Researcher: The site on this flavoprotein domain-containing protein from Eubacteriales poses a problem of mixed chemistry. Glutamates and lysines lie among amides and isoleucines, on helices and adjoining loops, so an antibody Fv has to accommodate both signs of charge within one patch.

The target sequence is: MELEHKKIGFVLTGSFCTFSKTIPKMKELIQMGSEVIPIMSYNAYNLDTKFGKAKDFINEIEEITGKKIIHTIQEAEPIGPKHLTDIMVVAPCSGNTMAKLANDIIDTPATMAVKSHLRNNLPVVIAASTNNALSRQCI

The starting Fv is: VH: QVQLVQSGAEVKKPGASVKVSCKAFGYTFTDSWMHWVRQAPGQGLEWVGWIGLGDGNTNYAQKFQGRVTMTRDTSISTAYMELSRLRSDDTAVYYCARNEYRRRHLDIWGQGTMVTVSS VL: DIQMTQSPSSVSASVGDRVTIACRASESILNFLNWYQQRPGKAPQLLIYAANKLQSGVPSRFSGSGSGTDFTLTINSLQPEDFATYYCQQVYSSPRTFGGGTKLEIK

The two are predicted to dock like this:
């Protein structure tokens, strides 16, 4: 799959224990020639856990992507109108997030990012794990 | 023309602090990160850390954690690095270098600021 | 921290020669490797990013190769202005460590 010059929105909705799997996948996308635009839920961006400080994960993600994390609905809204992303990846996608998208519930930065991207009729990849995110298009 | 202009050479005594400035011209300051890299006389390059120029977030090498502070003033497009509790082995040329929004490479470098720490 | 080992530490060569410089990472950094040139008394300048992509304005006699842990900078047909010190840098993780440098000297 040729991802060179693709702008990939990467939604991080999992717990901090999944970031150890997600961050290497972002690096793989970057190696393949993609720009990765990170998007976080409010809780992932703002709340520390026993697995680590939010600030430390934010710093690592922004360092490797060279992008500021989109973490507010206002920041996510321009994704569609400004064509900021070619592909949107949500991996893993919780059942809650999937249900919200199916019912047009836009109450988080993650759901706004996906909805805004979909207004351009561009692909969304939703997977149970980050290992599957690059191998197929879901939905 | 894109360029970075640093403050002039400094001579300091052990235990003092130094604050080096790096003023940016010719690009949108807040769309980038500023890295600081030092080079002791006759030695290689050593990464000190970076500051996100839009949000002020920082990341420091562990060696400098607790002694370095990076700040910026967006109104004058200037980044700063302050190093405290100076030792003789902090004698080095300190460079600022731009990391543009989409890349992880340092494409524009300042001219360097010599900091000499001597008793 | 990821250790970056350059070899050789110095090399003597003549104008027109082909030179290779090696850089090894202590763990895989994918292609997250940059090469810089530093002329005496000057700031470093970016030559190559993402292991093998030439920075704008860099002559085509410079090339990079490798991925994972083993990387090479090649200079074909050396010119007088190429006598400088060359550094690799990993940008895979913090701290963004540099190699120890390779000084390229005129023979």
């Amino acid at each position: 799959m040729e991802l060179e010059h693709k702008k990939i929105g990467f939604v991080l909705t999992g717990s901090f224990c999944t970031f150890s799997k997600t961050i290497p996948k972002m690096k793989e996308l970057i190696q393949m020639g993609s720009e990765v635009i990170p998007i976080m839920s409010y809780n992932a961006y703002n709340l520390d856990t026993k697995f680590g400080k939010a600030k430390d994960f934010i710093n690592e993600i922004e360092e490797i992507t060279g992008k500021k994390i989109i973490h507010t609905i206002q920041e996510a809204e321009p994704i569609g109108p400004k064509h900021l992303t070619d592909i949107m990846v949500v991996a893993p996608c919780s059942g809650n997030t999937m249900a919200k998208l199916a019912n047009d519930i836009i109450d988080t930065p993650a759901t706004m990012a996906v909805k805004s991207h979909l207004r351009n009729n561009l692909p969304v990849v939703i997977a149970a794990s980050t290992n599957n995110a690059l191998s197929r298009q879901c939905i | 023309q894109v360029q970075l202009v640093q403050s002039g050479a400094e001579v300091k005594k052990p235990g003092a602090s130094v604050k080096v400035s790096c003023k940016a011209f010719g690009y949108t300051f807040t769309d980038s990160w500023m890295h600081w890299v030092r080079q002791a006389p006759g030695q290689g390059l050593e990464w000190v850390g970076w500051i996100g120029l839009g949000d002020g977030n920082t990341n420091y090498a562990q060696k400098f954690q607790g002694r370095v502070t990076m700040t910026r003033d967006t109104s004058i497009s200037t980044a700063y690095m302050e190093l405290s509790r100076l030792r003789s082995d902090d004698t080095a040329v300190y460079y600022c270098a731009r990391n543009e929004y989409r890349r992880r490479h340092l494409d524009i470098w300042g001219q360097g600021t010599m900091v000499t720490v001597s008793s | 921290d990821i250790q970056m080992t350059q070899s050789p530490s110095s090399v003597s060569a003549s104008v027109g020669d082909r030179v290779t410089i090696a850089c090894r990472a202590s763990e895989s950094i994918l292609n997250f490797l940059n090469w810089y040139q530093q002329r005496p008394g000057k700031a470093p300048q970016l030559l190559i990013y993402a292991a093998n992509k030439l920075q704008s304005g860099v002559p085509s006699r410079f090339s990079g190769s490798g991925s994972g842990t083993d990387f090479t900078l090649t200079i074909n047909s050396l010119q007088p202005e190429d006598f400088a010190t060359y550094y690799c840098q990993q940008v895979y993780s913090s701290p963004r460590t540099f190699g120890g440098g390779t000084k390229l000297e005129i023979k």

Numbering is sequential along each chain. H: and L: mark the binder's heavy and light chains, and residues without a prefix are the target's. What kind of evidence do we have?

Modeller: All the structures and binding outcomes are computational estimates, and none has been measured. Each variant is made from the incumbent, the best design so far, and is compared with it.

Researcher: What does L:L30G do in CDR-L1?

Modeller: Predicted affinity falls, so the starting design remains the incumbent. Glycine removes a hydrophobic side chain and frees the backbone, and either could carry a cost. Neither design can be placed reliably on the target, however, so contacts cannot explain the result.

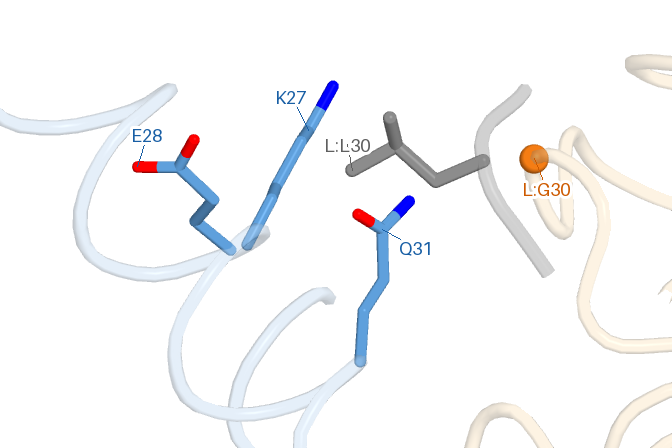
The L:L30G replacement with K27, E28 and Q31; in all close-ups the old side chain is gray, the new one orange and the target's residues blue. Dashes in these pictures mark polar contacts in a single prediction; some don't hold up in repeat predictions, and the text doesn't count them.

Researcher: How does H:D55N fare in CDR-H2?

Modeller: It outperforms the start in silico and becomes the incumbent. The model now settles on a binding arrangement, in which H:N55 forms a hydrogen bond with E62. Asparagine is about the size of aspartate, but it is neutral and can donate a hydrogen bond. It probably turns repulsion between two carboxylates into a useful contact, though the aspartate's original position is uncertain.

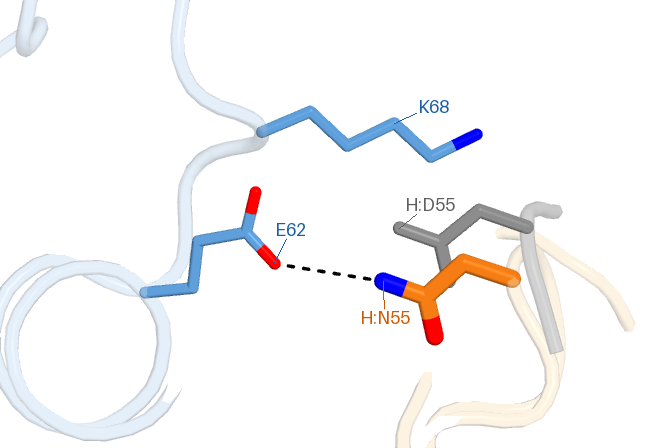
The H:D55N replacement, shown with target residues E62 and K68.

Researcher: What about L:Y92W in CDR-L3?

Modeller: Computed binding goes down sharply. In the incumbent, L:Y92 rests against K27 and also makes a backbone hydrogen bond with it. With tryptophan, the model gives no dependable complex. The backbone chemistry is unchanged, so I infer that the bulkier ring fits poorly and disturbs the loop.

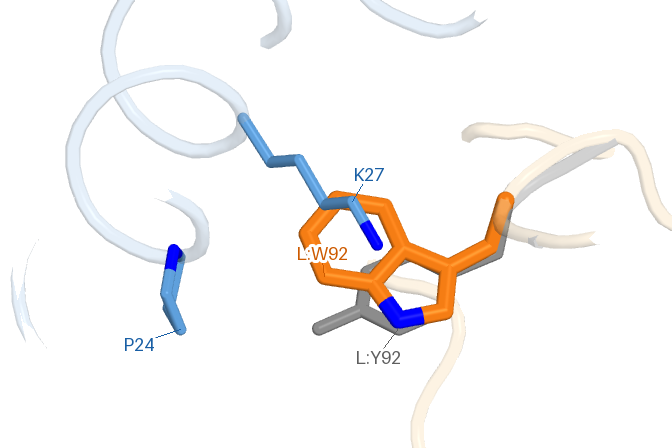
The L:Y92W variant laid onto the earlier design's pose, with P24 and K27.

Researcher: And L:S94K, in the same loop?

Modeller: The calculation strongly disfavors it. L:S94 hydrogen-bonds to E63, whereas the lysine variant's placement is uncertain. A positive charge near a glutamate sounds attractive, but lysine may be too long for the space that serine occupies.

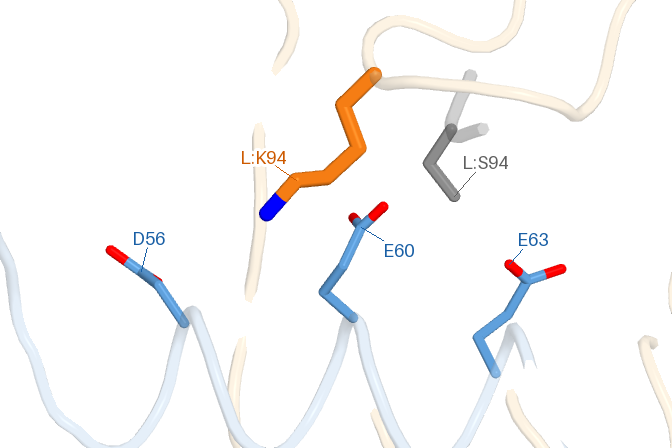
The L:S94K replacement, with D56, E60 and E63 of the target.

Researcher: What happens with L:S94Y?

Modeller: Predicted affinity falls steeply here too. The serine's bond to E63 gives way to a complex too uncertain to read. Tyrosine keeps a hydroxyl but carries it at the far end of a large ring. Taken with lysine, this suggests that size matters at the position.

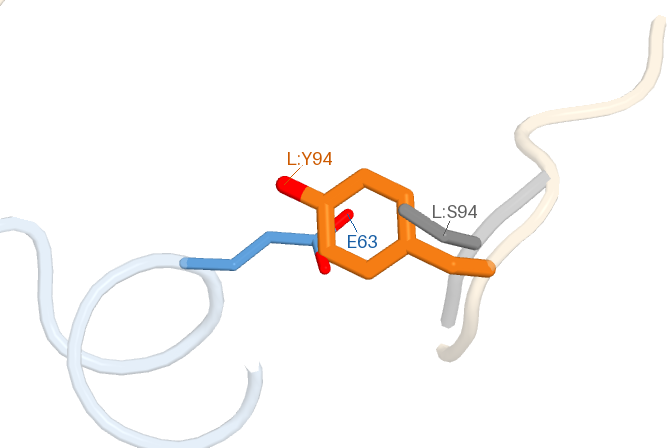
The L:S94Y variant superimposed on the earlier design's pose, with E63.

Researcher: In CDR-H3, what is the effect of H:R104N?

Modeller: It is expected to hurt a great deal. H:R104 lies against I64 in the incumbent, and the asparagine variant has no well-defined docking. Arginine offers a long hydrocarbon stem as well as a charge, and that stem can cover a nonpolar neighbor. Asparagine probably lacks the reach.

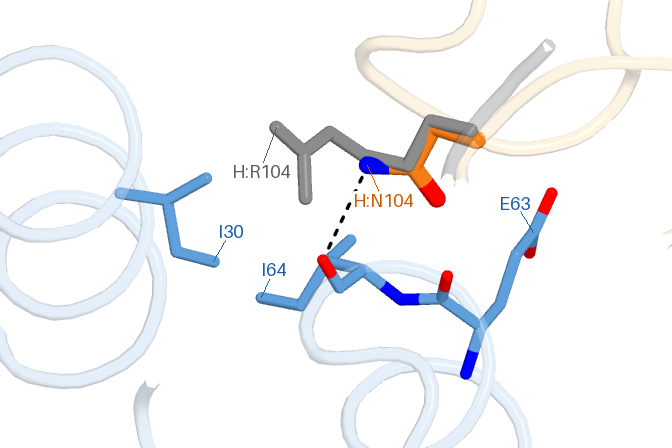
The H:R104N replacement, drawn with I30, E63 and I64.

Researcher: Back in CDR-L1, how does L:L30R compare?

Modeller: It underperforms badly in silico. L:L30 sits against K27 in the incumbent, while the arginine variant cannot be positioned with confidence. Leucine suits the nonpolar stem of a lysine, and arginine would bring a like charge close to it. Since glycine is also disfavored, losing the leucine's packing may be the common cause.

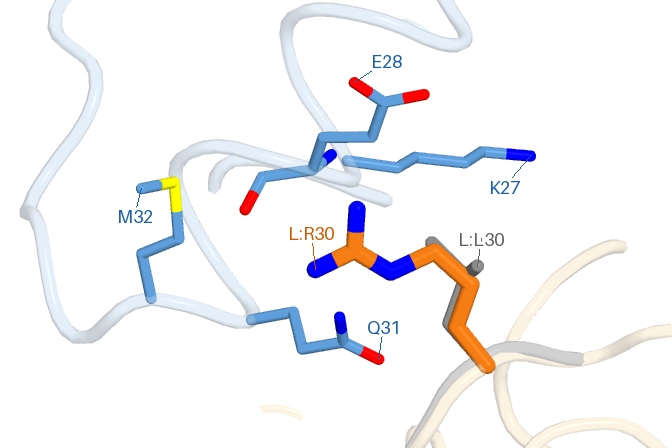
The L:L30R variant overlaid on the earlier design's pose, with K27, E28, Q31 and M32.

Researcher: What does H:N57H do in CDR-H2?

Modeller: Computed binding goes down, and the incumbent still carries only H:D55N. H:N57 hydrogen-bonds to the target's N59, but histidine leaves the binding arrangement unresolved. Histidine can make hydrogen bonds too, so the difficulty may lie in the size and geometry of its ring.

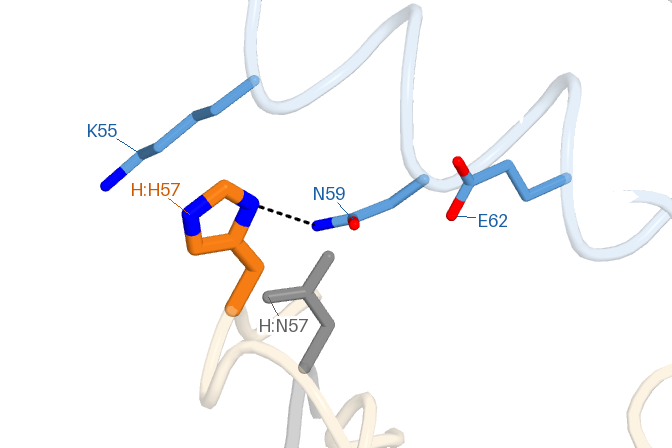
The H:N57H replacement, with target residues K55, N59 and E62.

Researcher: What about H:Y101E in CDR-H3?

Modeller: Predicted affinity rises, and this variant is the new incumbent. The tyrosine presses against G66, which the glutamate only grazes, while elsewhere H:N99 gains a hydrogen bond to E63. The gain may come from that bond, or from adding a negative charge to an arginine-rich loop near K67 and K68. Direct contacts at the replaced position do not explain it.

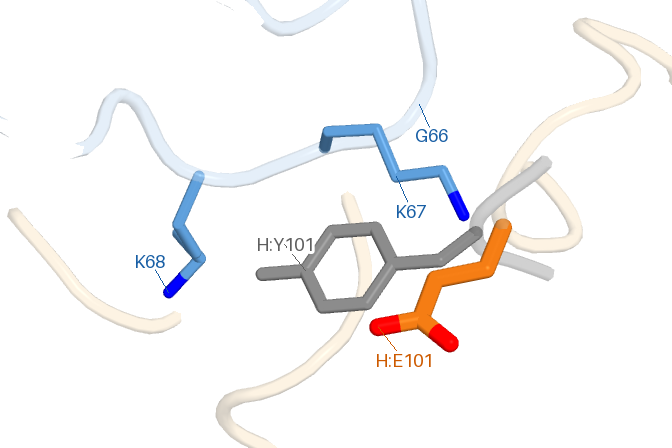
The H:Y101E replacement, shown with G66, K67 and K68.

Researcher: How does H:G54D fare in CDR-H2?

Modeller: Computed binding is essentially unchanged, so the incumbent keeps its glycine. H:G54 hardly reaches K68, whereas aspartate lies against it. The cost of removing water from the carboxylate, or of losing glycine's flexibility, may offset the added contact.

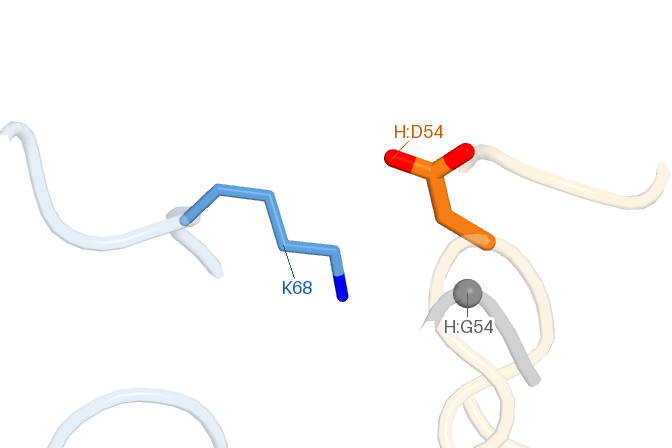
The H:G54D replacement, with the target's K68.

Researcher: And H:R102G in CDR-H3?

Modeller: The calculation strongly favors it, and it joins H:D55N+H:Y101E in the incumbent. H:R102 leans on K67, putting two positive charges close together. Glycine removes that pairing, and its backbone hydrogen-bonds to the backbone of G66. Relief from repulsion and a closer main-chain approach are plausible reasons for the gain.

Other contacts shift as well. H:W33 trades its packing against E62 for a hydrogen bond to it, and settles against K67 and K68. H:N57 loses its packing with the target's N59, and the bond from H:N99 to E63 disappears, so that bond is apparently dispensable.

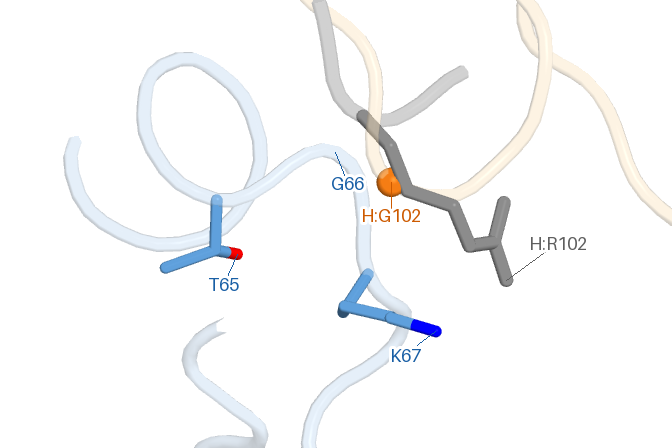
The H:R102G replacement, drawn with T65, G66 and K67.

Researcher: What does L:S94K do on this background?

Modeller: Predicted affinity again falls sharply. L:S94 now makes only glancing contact with E63, yet lysine still leaves the model without a reliable complex. The loss of serine's earlier hydrogen bond is therefore unlikely to be the whole explanation.

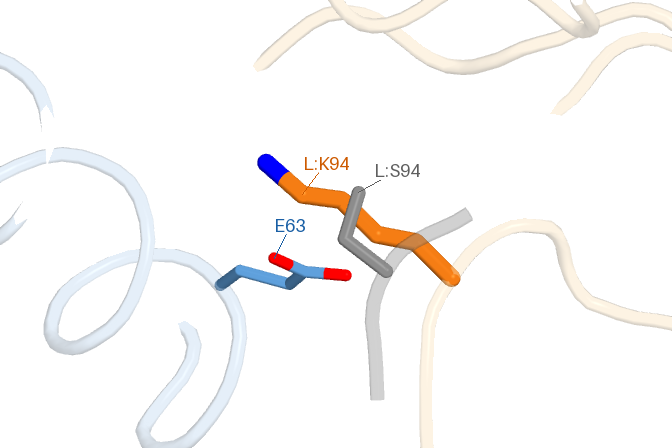
The L:S94K replacement, shown with E63.

Researcher: And L:S94V?

Modeller: It also underperforms by a wide margin in silico. In place of serine's light touch on E63, there is no trustworthy arrangement to inspect. Valine is only modestly larger, but it is branched and nonpolar. Together with lysine and tyrosine, it suggests a need for something both small and polar, perhaps to preserve the loop's shape.

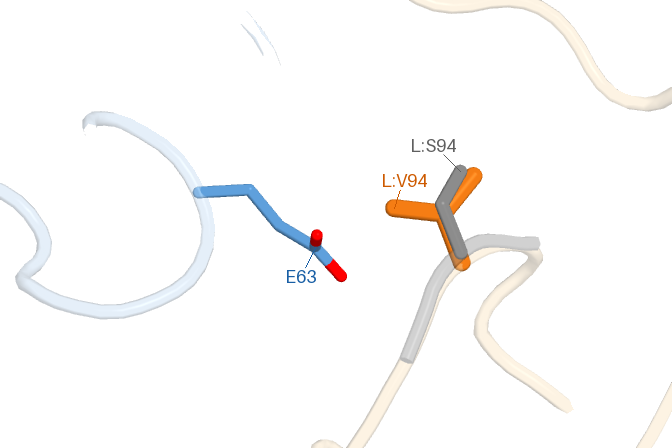
The L:S94V replacement, with target residue E63.

Researcher: How does H:G54R compare in CDR-H2?

Modeller: Computed binding drops a long way. Arginine lies against K68, which glycine scarcely meets, but H:W33 loses its hydrogen bond to E62, H:W50 its packing with E62, and H:N55 its packing with K68. Aspartate is tolerated here on the earlier background, so a side chain as such seems acceptable. Arginine's length, or its positive charge beside a lysine, more likely displaces the neighbors.

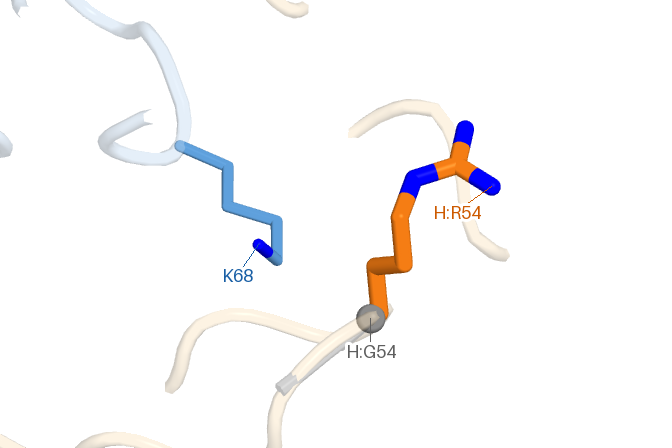
The H:G54R replacement, drawn with K68.

Researcher: What is the effect of H:G102T in CDR-H3?

Modeller: It is expected to hurt substantially. Glycine's main-chain bond with G66 is lost, and threonine merely brushes T65 and G66. The same contacts of H:W33, H:W50 and H:N55 vanish as with H:G54R. Threonine is neutral, so removing arginine's charge is probably only part of glycine's advantage. Having no side chain may be what lets the backbones meet.

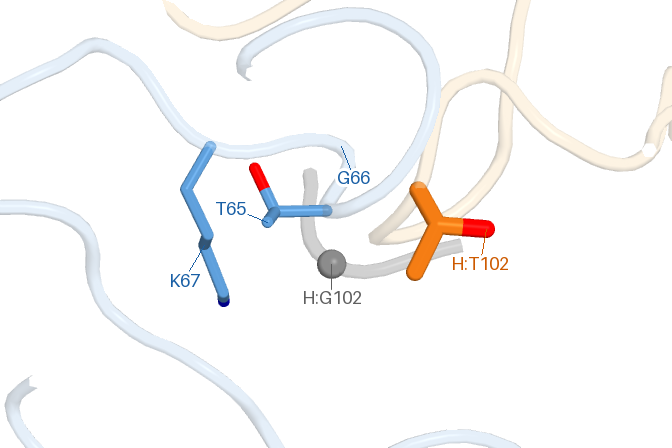
The H:G102T replacement, shown with T65, G66 and K67.

Researcher: What about L:F32Y in CDR-L1?

Modeller: It is heavily disfavored by the calculation, and the incumbent stands. L:F32 nestles among K27, I30, Q31 and I64, while the tyrosine variant has no convincing placement. The only addition is a hydroxyl, which may crowd this partly hydrophobic spot or be buried without a partner.

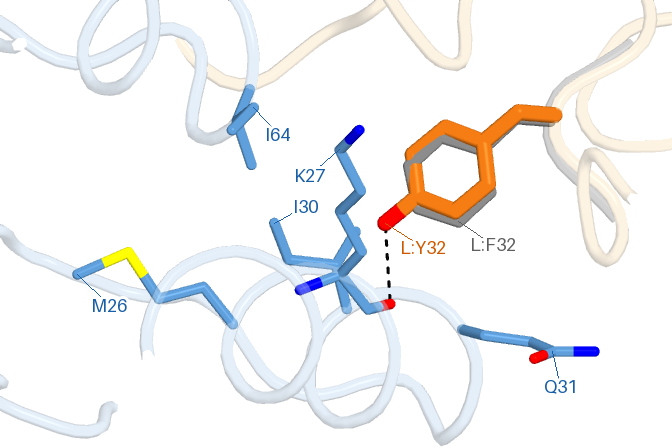
The L:F32Y replacement, with M26, K27, I30, Q31 and I64.

Researcher: Which design ranks highest overall?

Modeller: The one carrying H:D55N+H:Y101E+H:R102G. It far outperforms the start in silico, and its interface is predicted with confidence.

Its sequence is: VH: QVQLVQSGAEVKKPGASVKVSCKAFGYTFTDSWMHWVRQAPGQGLEWVGWIGLGNGNTNYAQKFQGRVTMTRDTSISTAYMELSRLRSDDTAVYYCARNEEGRRHLDIWGQGTMVTVSS VL: DIQMTQSPSSVSASVGDRVTIACRASESILNFLNWYQQRPGKAPQLLIYAANKLQSGVPSRFSGSGSGTDFTLTINSLQPEDFATYYCQQVYSSPRTFGGGTKLEIK

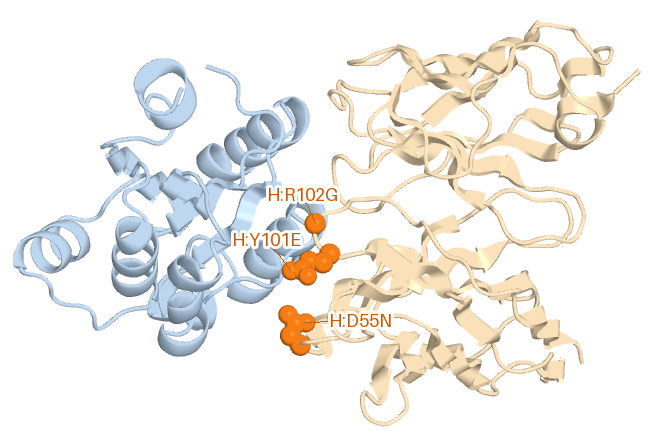
The whole final complex, with the target pale blue, the binder pale orange and the side chains that differ from the start as orange spheres.

Researcher: What does this target want from a binder?

Modeller: Along the acidic stretch of helix, the predictions favor hydrogen-bond donors and aromatic packing. H:W33, H:N55 and H:N57 bond to E62, while H:W50 and H:N59 bond to E63, which also forms a salt bridge with L:R96. H:T58 adds backbone bonds to the target's K55 and N59. Of these positions, only H:55 and H:57 are probed by replacements, and both favor asparagine.

At the target's lysine-bearing loop, the predictions favor an acidic partner and room for a close approach. H:E101 forms a salt bridge with K67 in the final model, H:G102 pairs with the backbone of G66, and H:W33 covers G66 through K68.

Around K27 and the isoleucines, they favor closely fitted packing from L:L30, L:F32 and L:Y92, with L:N31 bonding to Q31. The long side chain of H:R104 covers I30 and I64, and the residue also bonds to the backbone of I64 and T65.

The calculations argue against aspartate at H:55, arginine at H:54, H:102 or L:30, and shortening L:L30 or H:R104. They also argue against enlarging L:F32 or L:Y92, and favor keeping H:G102 and L:S94 small, even where a larger side chain seems to offer another contact.